The target is a response regulator receiver domain-containing protein from Kriegella.

Target sequence: MKKVETVYIIDDDEIAIFCIKKSLKQIAFCDNLIIFNDGITALDHFVKLAKNNIKSSSIIFLDINMPEMSGWHFLEELKNISGNEAGKDGIYVMSSSLDVADIEKVHNNSLATKFLPKPVTSALLLDIF

Starting nanobody, numbered sequentially along the chain: EVQLQASGGGFVQPGGSLRLSCAASGSTSGLRSIGWFRQAPGKEREFVSAIVFTRKDMSYYADSVKGRFTISRDNSKNTVYLQMNSLRAEDTATYYCAPGGRSSSRTGPRYWGQGTQVTVSS

This is the structural model for those sequences.
């Protein structure tokens, strides 16, 4: 598996964040880990990166069920950022439920790479990457 | 909506032990995990431990408590326990339990409740 420069976690659930942080640390997945507790703050960050022409490889782990801005709404806004390179190495959409409609929505989304059931374990990461 | 009640705090000397309980009631069908958090006066609330309800429950610990604290669940009683051993003064805090998963307001007293006080002092 090739190492990515930056991993983003976008999730309002502190338990889920801790689980995936621990899993990433166990397999030394990335050099930088950046966490956003909501989609709005994450979008502001990516807009700034695009405006400053900051190029880097990154993977995004994105929760669907967030208050105020769902993961779906986040993906639509991200698509509209001119010059955006966030998540070019993959956007992985997370949910604690195995809702078939959500799985199909991820499959049909132009930015999303794959649906991941929570908890995101080191075993799951090794199986995918 | 699920209701979580934390209890079992108290005073203990350094090196001692306490067992906290988090009892779940109400609508528990969507409950996928329970976490313990703590807050000392003048400090931000921090993660302590969590249990994620999978086929084999998965337990998670902050580095500061790993090896000293053990989280467990009693399926028959919808109760999660935090066994705290080898307690230190820096473990002094109000301990809260909270659900993970689906979004809700994660601020204010309805989400966090009253908590249970743990005081480690000689």
């Amino acid at each position: 598996m090739k190492k990515v420069e930056t991993v983003y976690i976008i999730d309002d659930d502190e338990i889920a964040i801790f689980c995936i942080k621990k899993s990433l640390k166990q397999i030394a997945f990335c050099d930088n880990l950046i966490i956003f507790n909501d989609g709005i703050t994450a979008l502001d960050h990516f807009v700034k990166l695009a405006k400053n022409n900051i190029k880097s490889s990154s993977i995004i782990f994105l929760d669907i069920n967030m208050p105020e801005m769902s993961g779906w709404h986040f993906l639509e806004e991200l698509k509209n950022i001119s010059g955006n390179e966030a998540g070019k190495d993959g956007i992985y959409v997370m949910s604690s439920s195995l809702d078939v409609a959500d799985i199909e929505k991820v499959h049909n989304n132009s930015l999303a790479t794959k649906f991941l059931p929570k908890p995101v374990t080191s075993a799951l990461l090794l199986d995918i990457f | 909506e699920v209701q979580l009640q934390a209890s079992g705090g108290g005073f203990v000397q350094p090196g001692g032990s306490l067992r906290l309980s988090c009892a779940a009631s109400g609508s528990t069908s969507g409950l996928r995990s329970i976490g313990w958090f703590r807050q000392a006066p003048g400090k931000e609330r921090e993660f302590v431990s969590a249990i994620v309800f999978t086929r084999k429950d998965m337990s998670y610990y902050a580095d500061s408590v790993k090896g000293r604290f053990t989280i467990s669940r009693d399926n028959s009683k919808n109760t999660v326990y935090l066994q705290m051993n080898s307690l230190r003064a820096e473990d002094t805090a109000t301990y809260y339990c909270a659900p993970g998963g689906r979004s809700s307001s994660r601020t204010g007293p309805r989400y966090w409740g009253q908590g249970t006080q743990v005081t480690v002092s000689s």

All structures and binding outcomes here are predictions, with no experiment behind them.

## Design 1: Arg32Asp and Gly100Asp

Computed against the starting nanobody, the first incumbent, this pair is strongly negative for binding. Originally, Arg32 in CDR1 rests against the target's Ser96, while Gly100 in CDR3 grazes its Asp13 and Ile15. The variant has no reliable pose. A new carboxylate near Asp13 could be repelled, but neither mutation can be blamed individually.

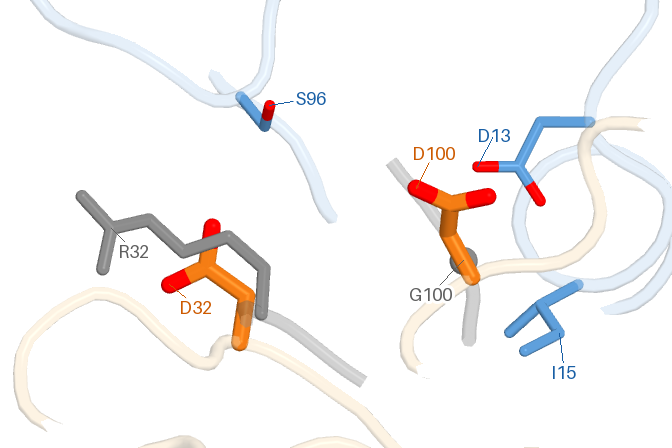
Arg32Asp and Gly100Asp near Asp13, Ile15 and Ser96, with old side chains gray, new ones orange and target residues blue. In every panel, a dashed line is a polar contact in that particular model; a bond that most other predictions lack is treated as absent in the text.

## Design 2: Gly100Asn

The predicted binding outcome for Gly100Asn, compared with the incumbent, is a loss. Glycine's light contact with the target's Asp13 and Ile15 gives way to an uncertain pose. Asparagine is neutral, so a lack of room or a need for glycine's flexibility is a likelier cause than charge.

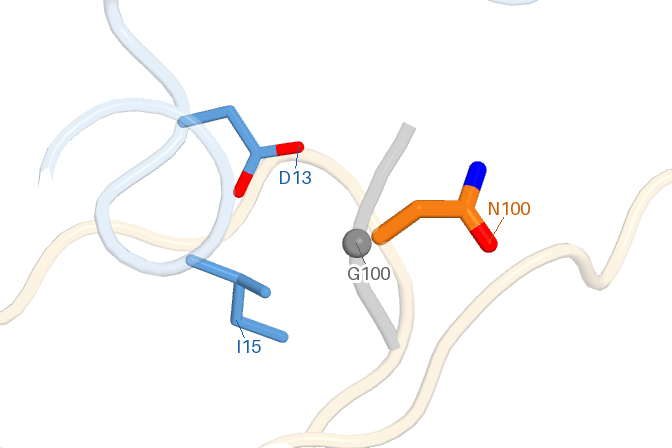
Gly100Asn laid onto the earlier pose, beside target Asp13 and Ile15.

## Design 3: Gly35Tyr and Arg102Leu

In terms of predicted binding, this pair is a large step backward from the incumbent. Gly35 in CDR1 only brushes the target's Ile15, as Arg102 in CDR3 does its Asn65, and the variant cannot be placed with confidence. Tyrosine may crowd the helix carrying Ile15, or leucine may suit its polar surroundings poorly.

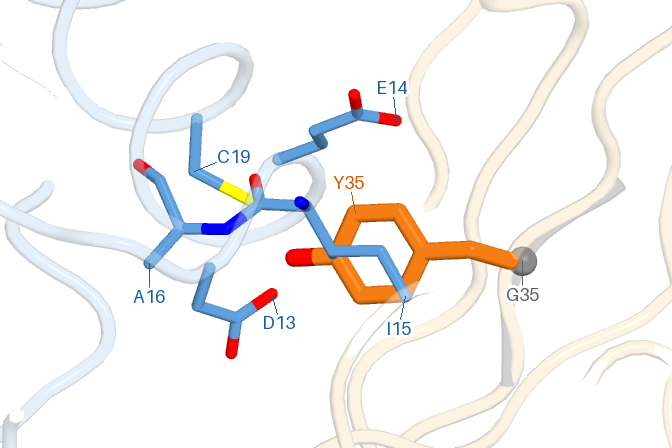
Gly35Tyr laid onto the earlier pose, near target Asp13, Glu14, Ile15, Ala16 and Cys19.

## Design 4: Arg32Asn

Modelled binding of the Arg32Asn variant is about level with the incumbent's. Where arginine packs against the target's Ser96, the shorter asparagine hardly reaches it, suggesting that this packing contributes little. The starting nanobody remains the incumbent.

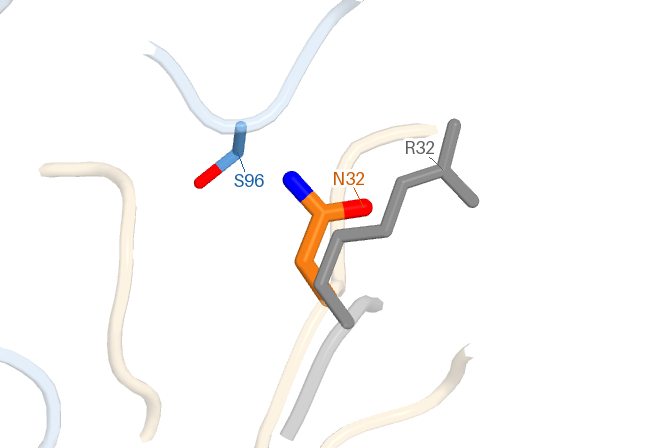
Arg32Asn beside target Ser96.

## Design 5: Gly101His

Computed against the incumbent, Gly101His is strongly negative for binding. Gly101 in CDR3 makes a backbone hydrogen bond to the target's Asp13, and with histidine no dependable pose emerges. A backbone bond needs no particular side chain, but it does need a close approach, which the ring may prevent.

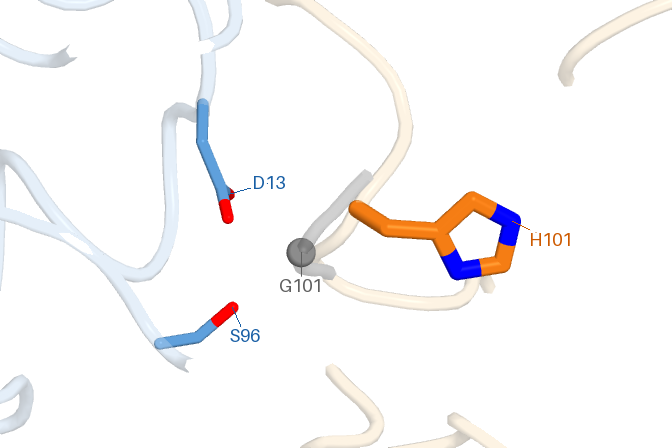
Gly101His laid onto the earlier pose, near target Asp13 and Ser96.

## Design 6: Arg102Asp

The expected binding outcome for Arg102Asp, relative to the incumbent, is a gain. Arginine only skims the target's Asn65, whereas aspartate packs against Ser96 and hydrogen-bonds to Ser97, including its backbone. The binder's Trp112 also comes to rest on the target's Glu14. A short carboxylate is a good acceptor for hydroxyl and backbone amide groups, which probably explains the benefit. This design becomes the incumbent.

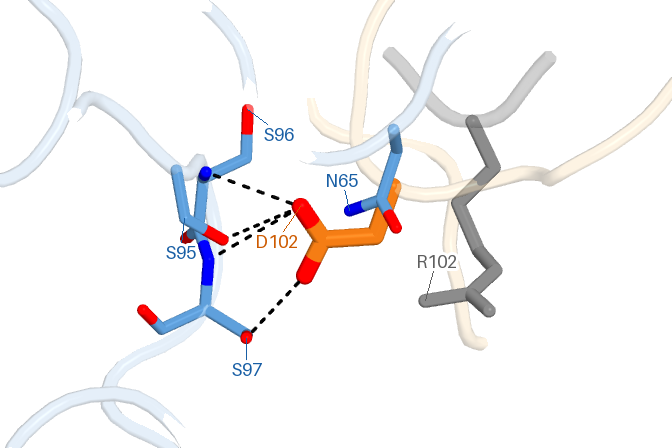
Arg102Asp among target Asn65, Ser95, Ser96 and Ser97.

## Design 7: Gly100Ala and Asp102Tyr

For predicted binding, these mutations fall far behind the new incumbent. Gly100 lies lightly against the target's Asp13 and Ile15, and Asp102 bonds to its Ser97, but the variant has no trustworthy pose. Losing the carboxylate and adding a methyl group at position 100 are both plausible causes.

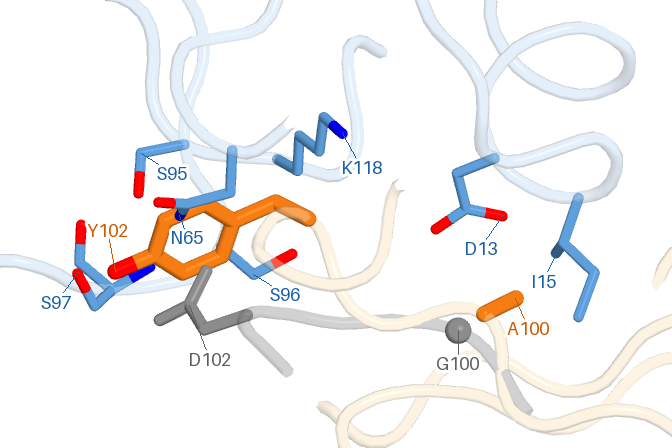
Gly100Ala and Asp102Tyr laid onto the earlier pose, near target Asp13, Ile15, Asn65, Ser96 and Ser97.

## Design 8: Gly100Val

When binding is modelled for Gly100Val, the result is a large loss relative to the incumbent. Valine might seem a natural partner for the target's Ile15, which glycine scarcely touches, yet the pose becomes unreliable. Polar asparagine and nonpolar valine each do harm alone, pointing to limited space or a backbone shape that requires glycine.

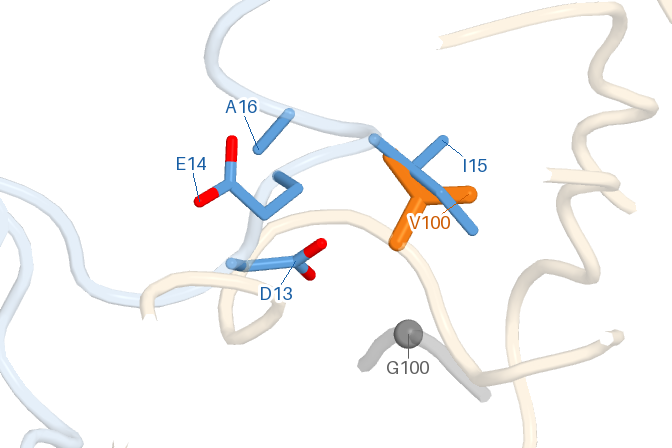
Gly100Val laid onto the earlier pose, near target Asp13, Glu14, Ile15 and Ala16.

## Design 9: Arg32Asn and Pro109Ser

Computed against the incumbent, this combination is positive for binding. Asn32 again makes less contact with the target's Ser96 than arginine does, and CDR3 position 109 has no steady contact before or after. Elsewhere, the binder's Arg106 gains a salt bridge to the target's Asp12 and packs on Asp13, while Trp112 leaves Glu14.

Removing proline may let CDR3 settle differently. However, Arg32Asn has been tried alone only before Asp102 was present, so the credit cannot be divided. Both mutations join the incumbent.

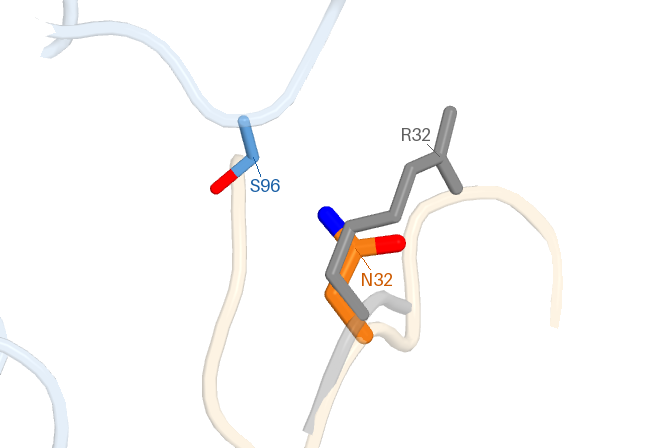
Arg32Asn, one mutation of the pair, beside target Ser96.

## Design 10: Ala98Tyr

With the incumbent as the reference, the predicted binding outcome for Ala98Tyr is a gain. Alanine, at the base of CDR3, barely reaches the target's Ile15. Tyrosine packs against Glu14 and Ile15 and hydrogen-bonds to the backbone of Asp12 and Glu14. It appears to fill available space, with a ring to cover the start of the helix and a hydroxyl suited to exposed backbone. Tyr98 is carried forward.

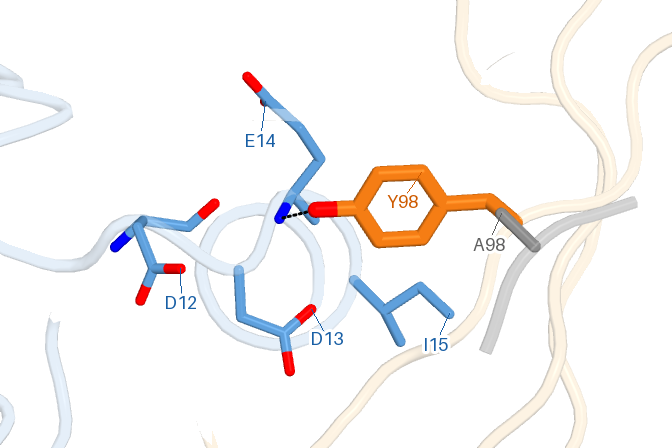
Ala98Tyr beside target Asp12, Asp13, Glu14 and Ile15.

## Design 11: Gly108Ala

In terms of computed binding, Gly108Ala is neither a gain nor a loss against the incumbent. Neither residue at this CDR3 position holds a contact with the target. The binder's Arg106 picks up a salt bridge to the target's Asp63, but an added contact need not mean a better design. The incumbent keeps Gly108.

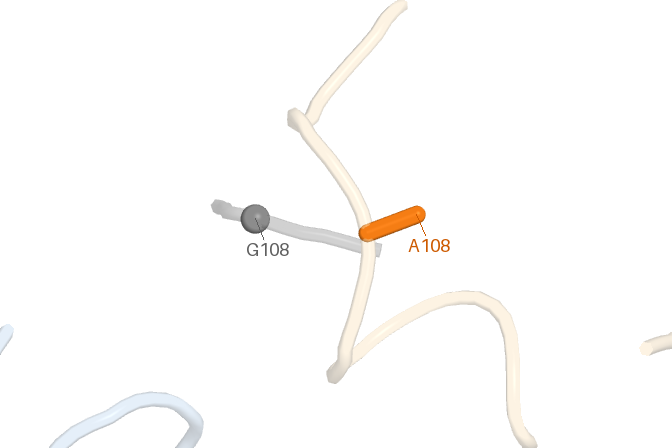
Gly108Ala, with no target residue close enough to be drawn.

## Design 12: Gly35Tyr and Thr54Ser

Modelled binding for this variant is far poorer than the incumbent's. Beforehand, Gly35 grazes the target's Ile15 and Thr54 in CDR2 packs on its Pro119; afterward, the pose is unresolved. Both designs containing Tyr35 fare badly, which makes crowding by the ring a reasonable suspicion. Each carries another mutation, though, and losing threonine's methyl group could matter here.

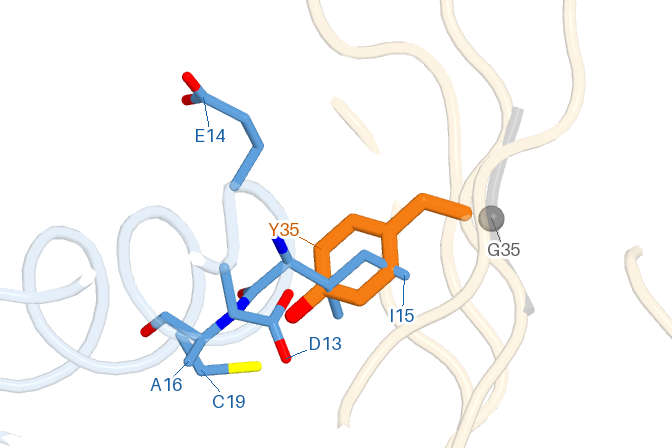
Gly35Tyr laid onto the earlier pose, with target Asp13, Glu14, Ile15, Ala16 and Cys19.

## Design 13: Tyr98Asn and Ser103Met

Computed against the incumbent, this pair is negative for binding. Asn98 only brushes the target's Ile15, giving up tyrosine's packing and its bonds to the Asp12 and Glu14 backbone. CDR3 position 103 has no steady contact as serine or methionine. The binder's Asn32 also loses a hydrogen bond that it makes to the target's Ser96 in the incumbent. Asparagine's short reach is the likely cause, although Met103 may contribute.

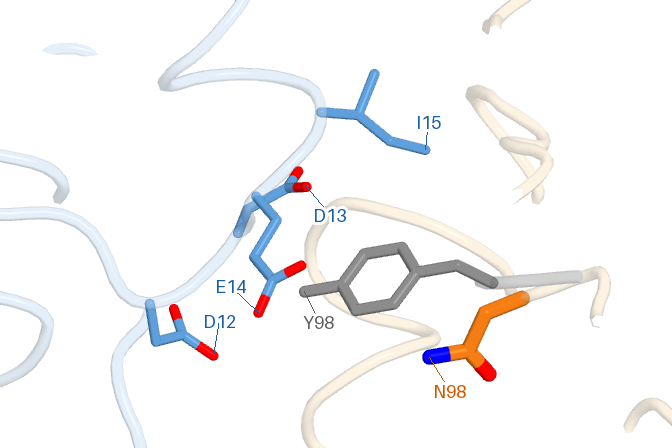
Tyr98Asn beside target Asp12, Asp13, Glu14 and Ile15.

## Design 14: Ile34Leu

The expected binding outcome for Ile34Leu, compared with the incumbent, is a wash. Both CDR1 residues make only glancing contact with the target's Ile15, so exchanging these similarly sized hydrophobic side chains probably alters little. Ile34 stays.

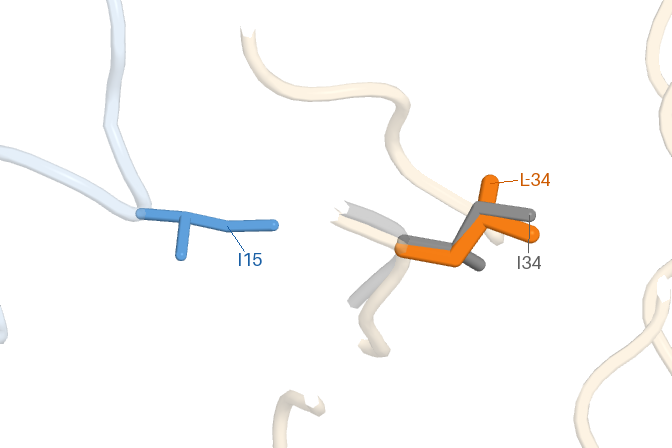
Ile34Leu near target Ile15.

## Design 15: Gly108Asn

For predicted binding, Gly108Asn is on a par with the incumbent and is not kept. Like glycine and alanine, asparagine forms no lasting contact with the target. This glycine seems to tolerate substitution because it lies away from the interface.

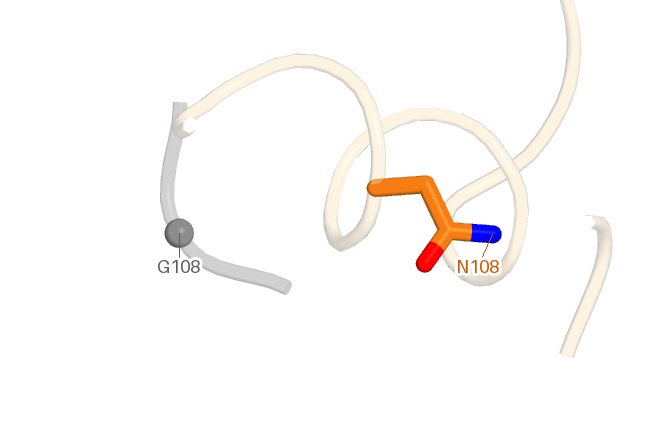
Gly108Asn with the old binder laid onto the new pose and no target residue close enough to be drawn.

## The final design and the target's preferences

The best design overall is design 10, carrying Arg32Asn, Ala98Tyr, Arg102Asp and Pro109Ser. It is predicted to bind far better than the starting nanobody, with a confidently modelled interface.

Final sequence: EVQLQASGGGFVQPGGSLRLSCAASGSTSGLNSIGWFRQAPGKEREFVSAIVFTRKDMSYYADSVKGRFTISRDNSKNTVYLQMNSLRAEDTATYYCYPGGDSSSRTGSRYWGQGTQVTVSS

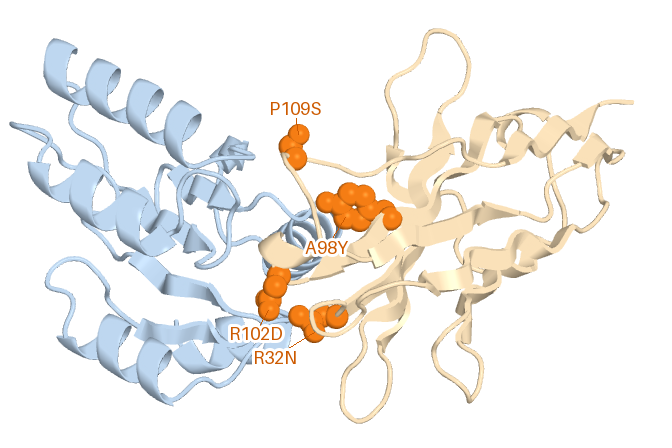
The final complex, with the target pale blue, the binder pale orange and side chains that differ from the start as orange spheres.

The predictions favor a binder that covers the target's helix with small and aromatic side chains. The binder's Ser33, Phe37, Ala50 and Tyr98 surround Ile15, Phe47 and Tyr60 cover Phe18, and Tyr60 also meets Cys19. Nearby, its Val52 and Thr54 rest on the target's Pro119. Of these positions, only 98 is tested in isolation, and it favors tyrosine's combination of packing and backbone hydrogen bonding.

Toward the target's loops, the models favor polar partners. The binder's Arg106 pairs with Asp12, its Gly101 backbone bonds to Asp13, and its Asn32 bonds to Ser96. Position 102 favors aspartate, which bonds to the target's Asn65 in the final model rather than Ser97, so its exact partner is uncertain. The binder's Lys66 remains near the target's like-charged Lys22, an untested mismatch.

Above all, the predictions favor keeping glycine at binder positions 100 and 101 and, less certainly, avoiding bulk at 35. The substitutions tried at 34 and 108 make little difference, whereas a lightly touching glycine may be what lets the binder approach this target closely.